Engineer: An exposed phenylalanine sits in a loop of our target, a GIY-YIG nuclease family protein from Actinomycetaceae, and an antibody Fv gathers around it.

The target sequence is: MTYSDSTSLGQMNLKYLRFNVSQLKSISALIPERRRGIYILQFFNGEFYVGQAQNVVTRFAQHRHSHTNHHEAWDDIEKLWFMPVPQDLDLTRIENSEIRRFRESGKPLRNRALN

The starting Fv is: VH: DVQLQESGPSLVKPSQTLSLTCSVTGDSVSNGDWSWIRKFPGNRLEYMGYVDMFGYIEYNPSLKSRISITRDTSKNQYYLDLNSVTTEDTATYYCANYYRGYWGQGTLVTVSA VL: DIVLTQSPATLSVTPGNSVSLSCRASQSVDRYFHWYQQKSHESPRLLIKAKHKLMSGIPSRFSGSGSGTDFTLSINSVETEDFGMYFCQQTLEFPYTFGGGTKLEIK

Here is the predicted structure of the unmutated complex.
Amino acid sequence: MTYSDSTSLGQMNLKYLRFNVSQLKSISALIPERRRGIYILQFFNGEFYVGQAQNVVTRFAQHRHSHTNHHEAWDDIEKLWFMPVPQDLDLTRIENSEIRRFRESGKPLRNRALN
Amino acid sequence: DVQLQESGPSLVKPSQTLSLTCSVTGDSVSNGDWSWIRKFPGNRLEYMGYVDMFGYIEYNPSLKSRISITRDTSKNQYYLDLNSVTTEDTATYYCANYYRGYWGQGTLVTVSA
Amino acid sequence: DIVLTQSPATLSVTPGNSVSLSCRASQSVDRYFHWYQQKSHESPRLLIKAKHKLMSGIPSRFSGSGSGTDFTLSINSVETEDFGMYFCQQTLEFPYTFGGGTKLEIK
């Protein structure tokens, strides 16, 4: 884990952007570039989902038309965040690290066990 | 188990800055959204703003940049500063955590000459 | 801003009877709609999240219904502890907004 220090996301200059669910239909205009990264969904029951995408705009469109984690996942989303990640960083490694961080902090995840 | 407690002055003069502290026990201010909400005389509620688990902040535009919300994770506290207050800012001020449905007891702040 | 209009402003009821409280949104808010209760000298508390999800510890006599712009809080067989203010809230768009409240009082 290459960014596991106490300020590891800040040291890599990585920050989460927050979006309201009402903004999802205009997400392509809100994220015109740098669409590769980590996204976090929070559901109304308090559970989270951590995912990665090469293109988050396409991934959110897929969520609207498919049953990721159950067919109600799209309608159950209360909040979402997206962290753009540069091409020179390993998305899967960052995703797994974020999943571990959420689990270790006691946040309930819909994610399956770590990869 | 989660408790929120507002503290600060109960009387503030017009044009001064209203400063409040929310002390949190039983959870971390790094977990979820931490809000300031006020209730005016006459029972109108206004959502003033929040800070989220990643440090993202939103302020109600009606407060016209008079508002500042900050947090100190080492003290497990978050803060409200409201600048240039008038008598229209007289209200009961609550800190709240939406995800847990927990609110502080509220503190009445009166703005009076 | 999304405006929430609650009616009636005051609702008088004899304990044991059932009531319904109305909230109308100025645009569709979907599941981003919530009900709060505030009893005298207490802080508000979240009763129902996402239009129909009853919060832990809230009695089953409370229920939420509605869709789109029109929402209802129902209380079956009102108890003396239920008197107080009820507020609706939307969290679809920031700033989040509340309705003006309905006072539930003893008849």
């Amino acid at each position: 884990m290459t960014y596991s220090d106490s300020t590891s996301l800040g040291q890599m200059n990585l920050k989460y952007l927050r979006f309201n669910v009402s903004q999802l239909k205009s997400i392509s205009a809100l994220i015109p570039e740098r669409r590769r990264g980590i996204y976090i969904l929070q559901f109304f029951n308090g559970e989270f989902y951590v995912g990665q995408a090469q293109n988050v705009v396409t991934r959110f469109a897929q969520h609207r038309h498919s049953h990721t984690n159950h067919h109600e996942a799209w309608d159950d989303i209360e909040k979402l965040w997206f962290m753009p990640v540069p091409q020179d960083l390993d998305l899967t490694r960052i995703e797994n690290s974020e999943i571990r961080r959420f689990r270790e902090s006691g946040k309930p995840l819909r994610n399956r066990a770590l990869n | 188990d989660v408790q929120l407690q507002e503290s600060g002055p109960s009387l503030v003069k017009p044009s001064q800055t209203l400063s409040l502290t929310c002390s949190v026990t039983g959870d971390s201010v790094s977990n979820g959204d931490w809000s300031w909400i006020r209730k005016f005389p006459g029972n109108r509620l206004e959502y003033m703003g929040y800070v989220d688990m990643f440090g993202y902040i939103e302020y109600n535009p009606s407060l016209k940049s008079r508002i500042s919300i900050t947090r100190d994770t080492s003290k497990n506290q978050y803060y409200l500063d409201l600048n240039s207050v008038t008598t229209e800012d007289t209200a009961t001020y609550y800190c709240a955590n939406y995800y847990r449905g927990y609110w502080g007891q509220g503190t009445l702040v009166t703005v009076s000459a | 801003d999304i405006v929430l209009t609650q009616s009636p402003a005051t609702l008088s009821v004899t304990p044991g009877n059932s009531v319904s409280l109305s909230c109308r949104a100025s645009q569709s808010v979907d599941r981003y709609f919530h009900w709060y209760q505030q009893k005298s000298h207490e802080s508000p508390r979240l009763l129902i999240k996402a239009k129909h999800k009853l919060m832990s510890g809230i009695p089953s006599r409370f229920s939420g219904s509605g869709s789109g712009t029109d929402f209802t809080l129902s209380i079956n067989s009102v108890e003396t502890e239920d008197f107080g203010m009820y507020f609706c809230q939307q969290t679809l768009e920031f700033p989040y907004t509340f309705g003006g409240g309905t006072k539930l009082e003893i008849k």

Analyst: That residue is F44. Every structure and outcome we discuss is computed, not measured. Numbering is sequential along each chain; binder residues carry VH or VL, and the rest are the target's.

At the start, VL surrounds F44 and pairs basic side chains with D76 and E78. VH sets aspartates against R18 and K79, while VH M53 and VH F54 cover a hydrophobic patch around W81 and F102.

Engineer: What does VL K53M, in CDR-L2, do?

Analyst: The predicted effect is positive, and this mutant becomes the working design. The lysine only grazes N45, whereas methionine packs against both F44 and N45. An uncharged, flexible side chain probably suits the exposed ring better.

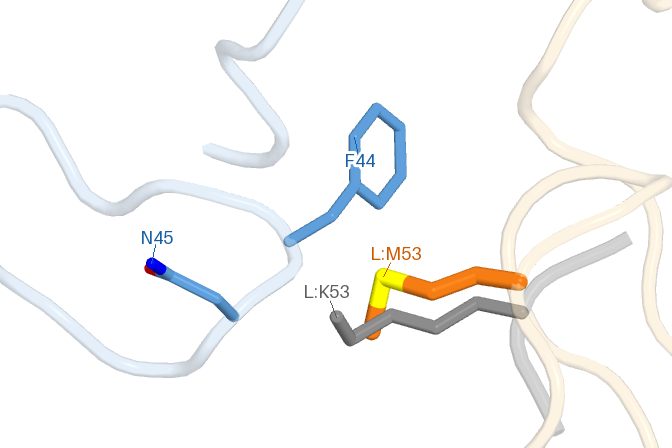
VL K53M beside F44 and N45, with the old side chain gray, the new one orange and target residues blue. Each close-up shows one of several predicted models, with close polar atoms joined by dashes; the text counts only contacts that most of the models share.

Engineer: And VL Y32V, in CDR-L1?

Analyst: It comes out behind in the prediction, so tyrosine stays. Valine still touches V21 and F44 but gives up the packing on E78 and the hydrogen bond to the I77 backbone. A new bond from VH Y99 to the G46 backbone does not compensate. Valine may be too short to fill this space.

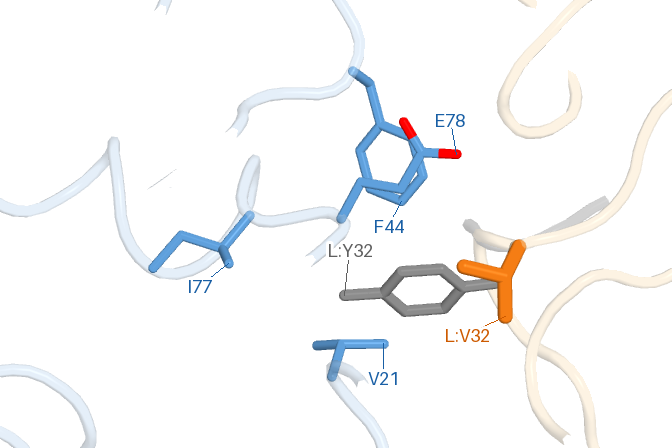
VL Y32V with V21, F44, I77 and E78.

Engineer: How does VH Y56N fare in CDR-H2?

Analyst: It is a predicted gain and joins the working design. Asparagine keeps the tyrosine's packing on R18 and adds a hydrogen bond to the Y16 backbone. That bond may help, though it need not be the whole explanation.

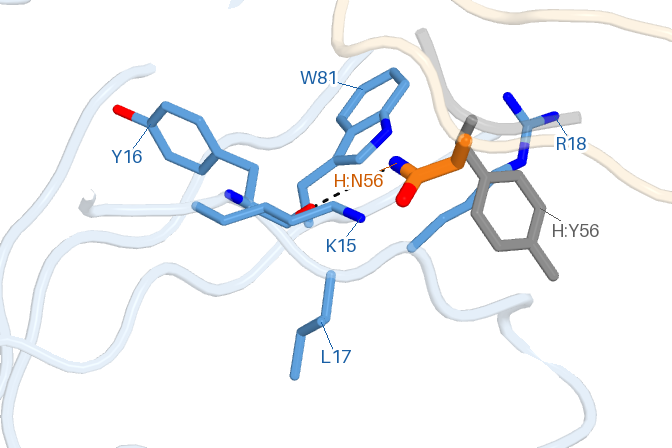
VH Y56N with K15, Y16, L17, R18 and W81.

Engineer: What about VH Y99D in CDR-H3 together with VL D30R in CDR-L1?

Analyst: This mutant is expected to be a stronger binder, and both edits carry forward. VH Y99, by now only brushing Q42 and K79, gives way to an aspartate that forms a salt bridge with K79. VL D30 has no lasting contact, while arginine there pairs with D75.

VH N56 also picks up L17, although the VH Y50 bond to R18, the VL K49 bond to the F44 backbone and the VL Y32 packing on E78 disappear. Better charge matching is a plausible cause, but neither edit can take the credit alone.

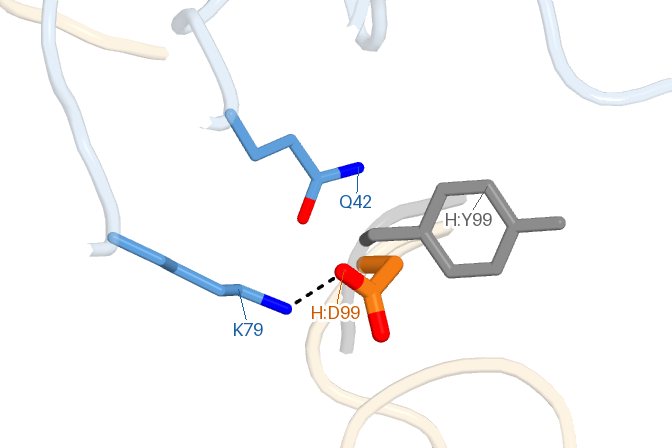
VH Y99D with Q42 and K79.

Engineer: What happens with VH Y98S, in CDR-H3?

Analyst: The prediction is about level, so the working design stands. Tyrosine hydrogen-bonds to E78 and packs on E78 and K79; serine holds none of this, and VH D99 ends up near the like-charged E78. The contacts do not explain why this costs so little.

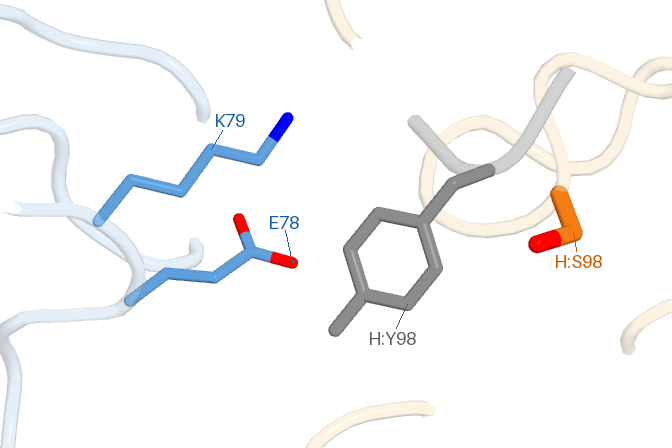
VH Y98S with E78 and K79.

Engineer: Suppose VH M53L, in CDR-H2, comes with VH Y98L?

Analyst: There is no clear predicted change, and neither is kept. VH L53 retains F48 and W81 but lacks methionine's reach to F102 and K107. VH L98 loses the tyrosine's contacts, and VH N56 lets go of L17. Covering the middle of the hydrophobic patch may be enough.

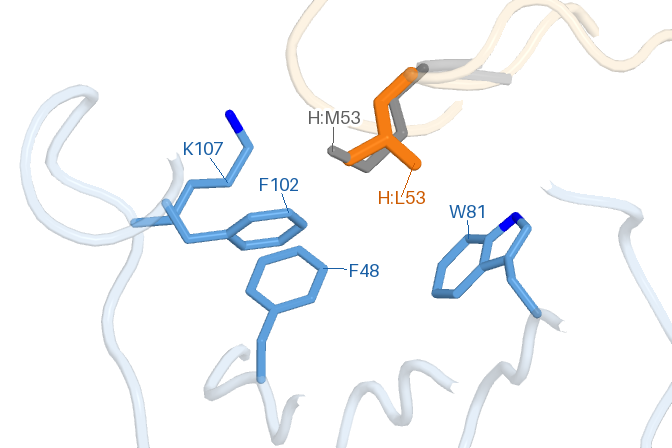
VH M53L with F48, W81, F102 and K107.

Engineer: And VH Y98V by itself?

Analyst: It ties in the prediction and is set aside. Valine makes no stable contact with E78 or K79, and VH M53 slips off K107. The tyrosine's interactions appear dispensable.

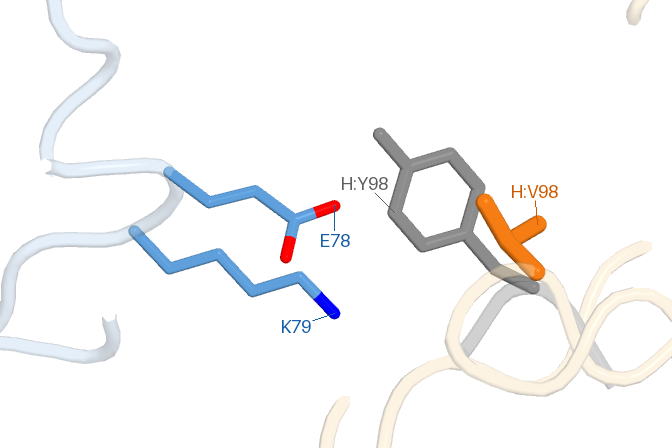
VH Y98V with E78 and K79.

Engineer: How about VH N31D, in CDR-H1?

Analyst: The predicted effect is neutral, so asparagine remains. Its hydrogen bond to K107 becomes a salt bridge, while VH D99 again sits close to E78. An exposed ion pair often gains little over a hydrogen bond, because water competes for both charges.

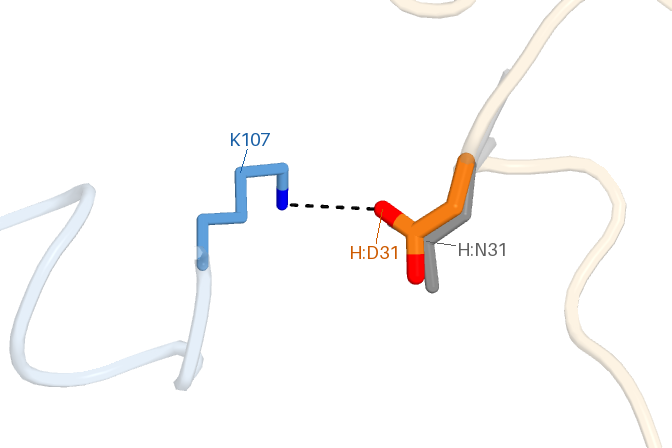
VH N31D with K107.

Engineer: What follows from VH D52I in CDR-H2 plus VL T91Y in CDR-L3?

Analyst: A large predicted loss, and both are dropped. In the working design, VH D52 forms a salt bridge with R18 and a hydrogen bond to W81, while VL T91 hardly reaches N20. The mutant cannot be placed reliably on the target, so its contacts are unknown. Isoleucine cannot make those polar bonds, and tyrosine might crowd its surroundings; either or both could be responsible.

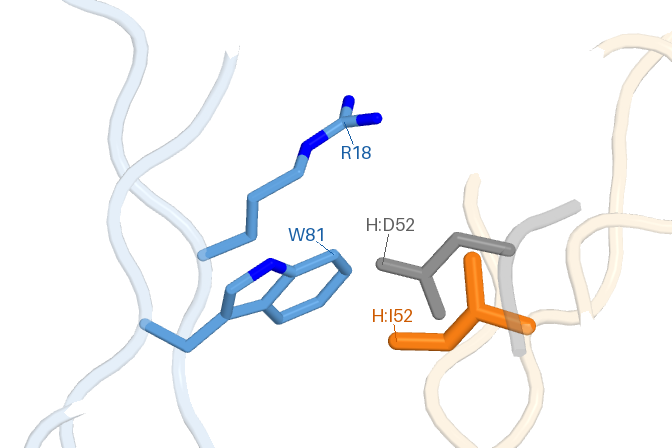
VH D52I with R18 and W81.

Engineer: Where does VH G55A, in CDR-H2, land when combined with VL Y32H?

Analyst: About even in the prediction, and the pair is not adopted. Neither glycine nor alanine engages the target. Histidine keeps the tyrosine's F44 packing and I77 backbone bond but loses V21, and VL L92 stops packing on S22. A smaller ring seems adequate here.

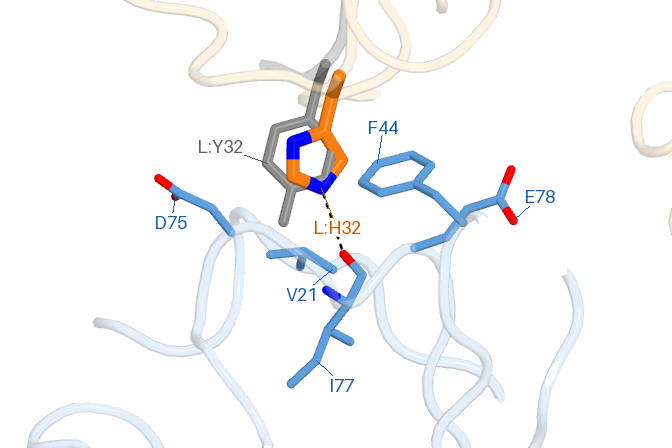
VL Y32H with V21, F44, D75, I77 and E78.

Engineer: What does VH N56W bring?

Analyst: Predicted binding is much the same, so asparagine stays. Tryptophan packs on L17 and R18 but lacks the Y16 backbone bond. That bond is therefore not essential, and perhaps the broad ring makes up for it. Why tyrosine fares worse than asparagine while tryptophan matches it is unclear from the contacts.

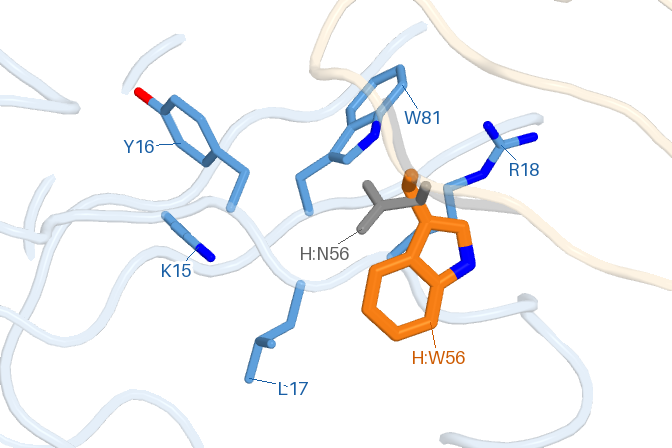
VH N56W with K15, Y16, L17, R18 and W81.

Engineer: And VL T91S?

Analyst: It comes out level in the prediction and is left behind. Serine, like threonine, only skims N20. VH Y98 also loses its hold on E78 and K79, again without evident cost.

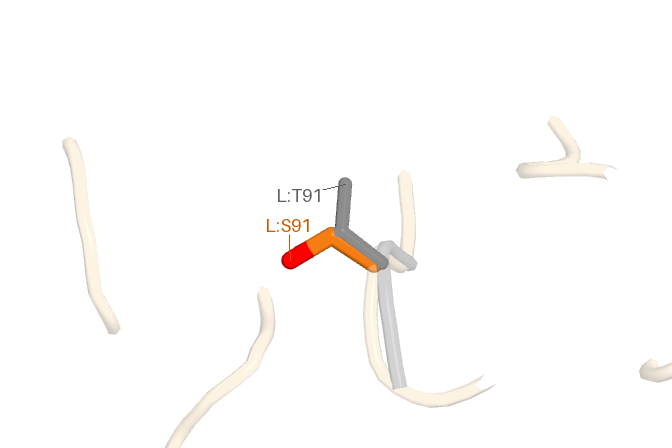
VL T91S, with no target residue near enough to draw.

Engineer: How does VH Y98D do alongside VL R31T, in CDR-L1?

Analyst: The predicted effect is negligible, so neither carries forward. VH D98 gives up the tyrosine's contacts. VL R31 packs on F44 and pairs with D76, whereas threonine packs on D75 and hydrogen-bonds to its backbone. This acidic stretch seems to accept more than one kind of polar partner.

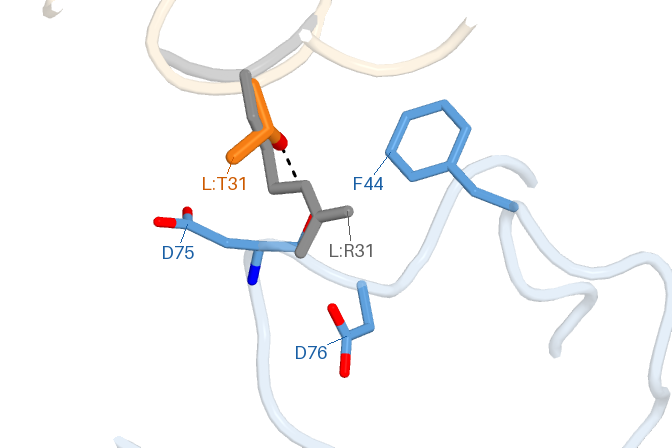
VL R31T with F44, D75 and D76.

Engineer: What about VL L92Y, in CDR-L3?

Analyst: Neither a predicted gain nor a loss, and leucine stays. Tyrosine keeps the packing and backbone bond at S22 and adds V21, but the backbone bond to N20 goes, and VL M53 leaves N45. These changes may cancel.

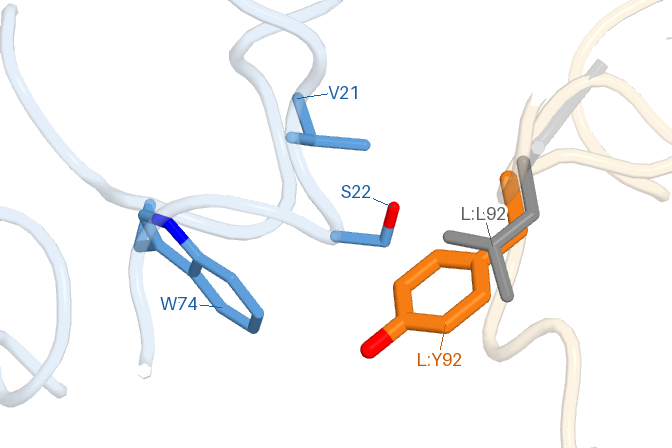
VL L92Y with V21, S22 and W74.

Engineer: And VH Y50R, in CDR-H2, with VL Y32F?

Analyst: The mutant is expected to bind about as well, and it is not kept. VH R50 still packs on R18 and gains a hydrogen bond to N20, but it puts positive charges together. VL F32 loses the I77 bond while covering V21, F44 and E78. With histidine also tolerated and valine not, the ring seems more important than the hydroxyl, though both ring edits have companions.

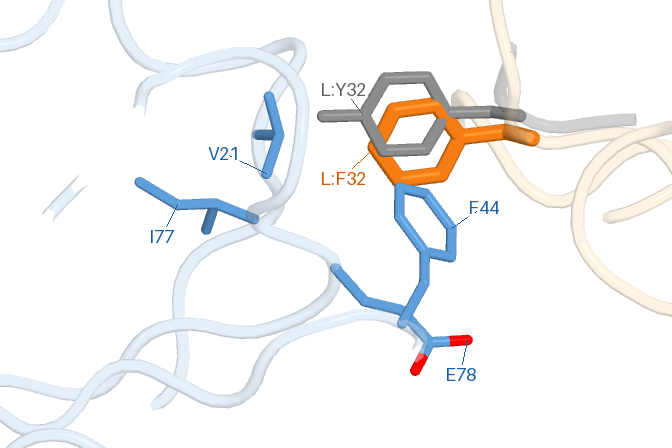
VL Y32F with V21, F44, I77 and E78.

Engineer: What does VH Y98D do on its own?

Analyst: The prediction hardly moves, so tyrosine remains. Aspartate has no lasting contact with E78 or K79, and VH D99 lies near E78. VH M53 loses K107, and even the VL R30 salt bridge to D75 goes, suggesting that this bridge is not critical.

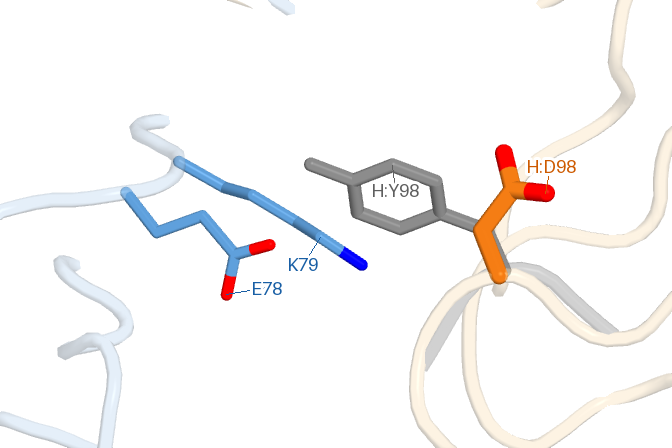
VH Y98D with E78 and K79.

Engineer: How about VL K51A in CDR-L2 with VL E93D in CDR-L3?

Analyst: The predicted result is a draw, and the working design is unchanged. Neither lysine nor alanine engages the target. VL E93 only brushes N20 and S22, while the shorter aspartate packs on S22 and hydrogen-bonds to it, with no evident benefit.

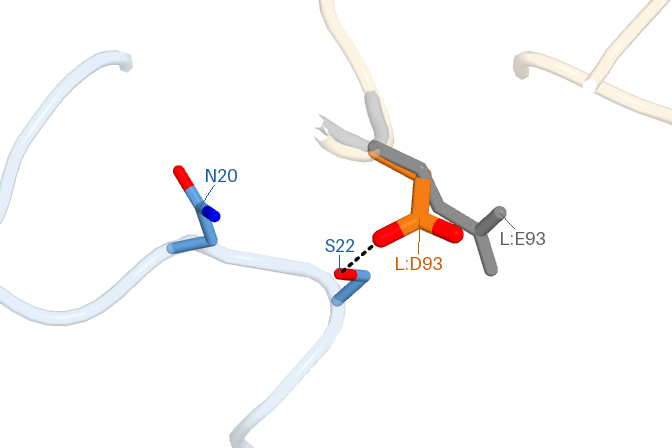
VL E93D with N20 and S22.

Engineer: Which design is best overall?

Analyst: The one carrying VL K53M, VH Y56N, VH Y99D and VL D30R. It comes out far ahead of the start in the prediction, with a confidently modelled interface.

Its sequence is: VH: DVQLQESGPSLVKPSQTLSLTCSVTGDSVSNGDWSWIRKFPGNRLEYMGYVDMFGNIEYNPSLKSRISITRDTSKNQYYLDLNSVTTEDTATYYCANYDRGYWGQGTLVTVSA VL: DIVLTQSPATLSVTPGNSVSLSCRASQSVRRYFHWYQQKSHESPRLLIKAKHMLMSGIPSRFSGSGSGTDFTLSINSVETEDFGMYFCQQTLEFPYTFGGGTKLEIK

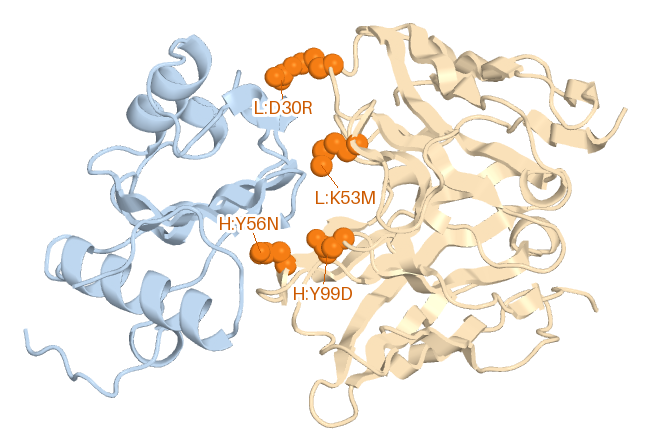
The final complex, with the target pale blue, the binder pale orange and side chains that differ from the start as orange spheres.

Engineer: So what does this target want from a binder?

Analyst: The predictions favor hydrophobic cover for F44, from methionine at VL 53 and an aromatic ring at VL 32. The W81 patch is covered by methionine or leucine at VH 53 and by VH F54, which is never varied. At VH 56, asparagine or tryptophan suits the stretch from Y16 to R18.

They also favor matched charges: aspartates at VH 33, 52 and 99 facing R18 and K79, and basic residues at VL 30, 31 and 49 facing D75, D76 and E78, though not every pair is needed. VH 98 tolerates varied side chains, and new contacts at VL 92 and 93 bring no predicted gain. Avoid shrinking VL 32 to valine, and above all avoid combining a hydrophobic replacement for VH D52 with a bulky residue at VL 91.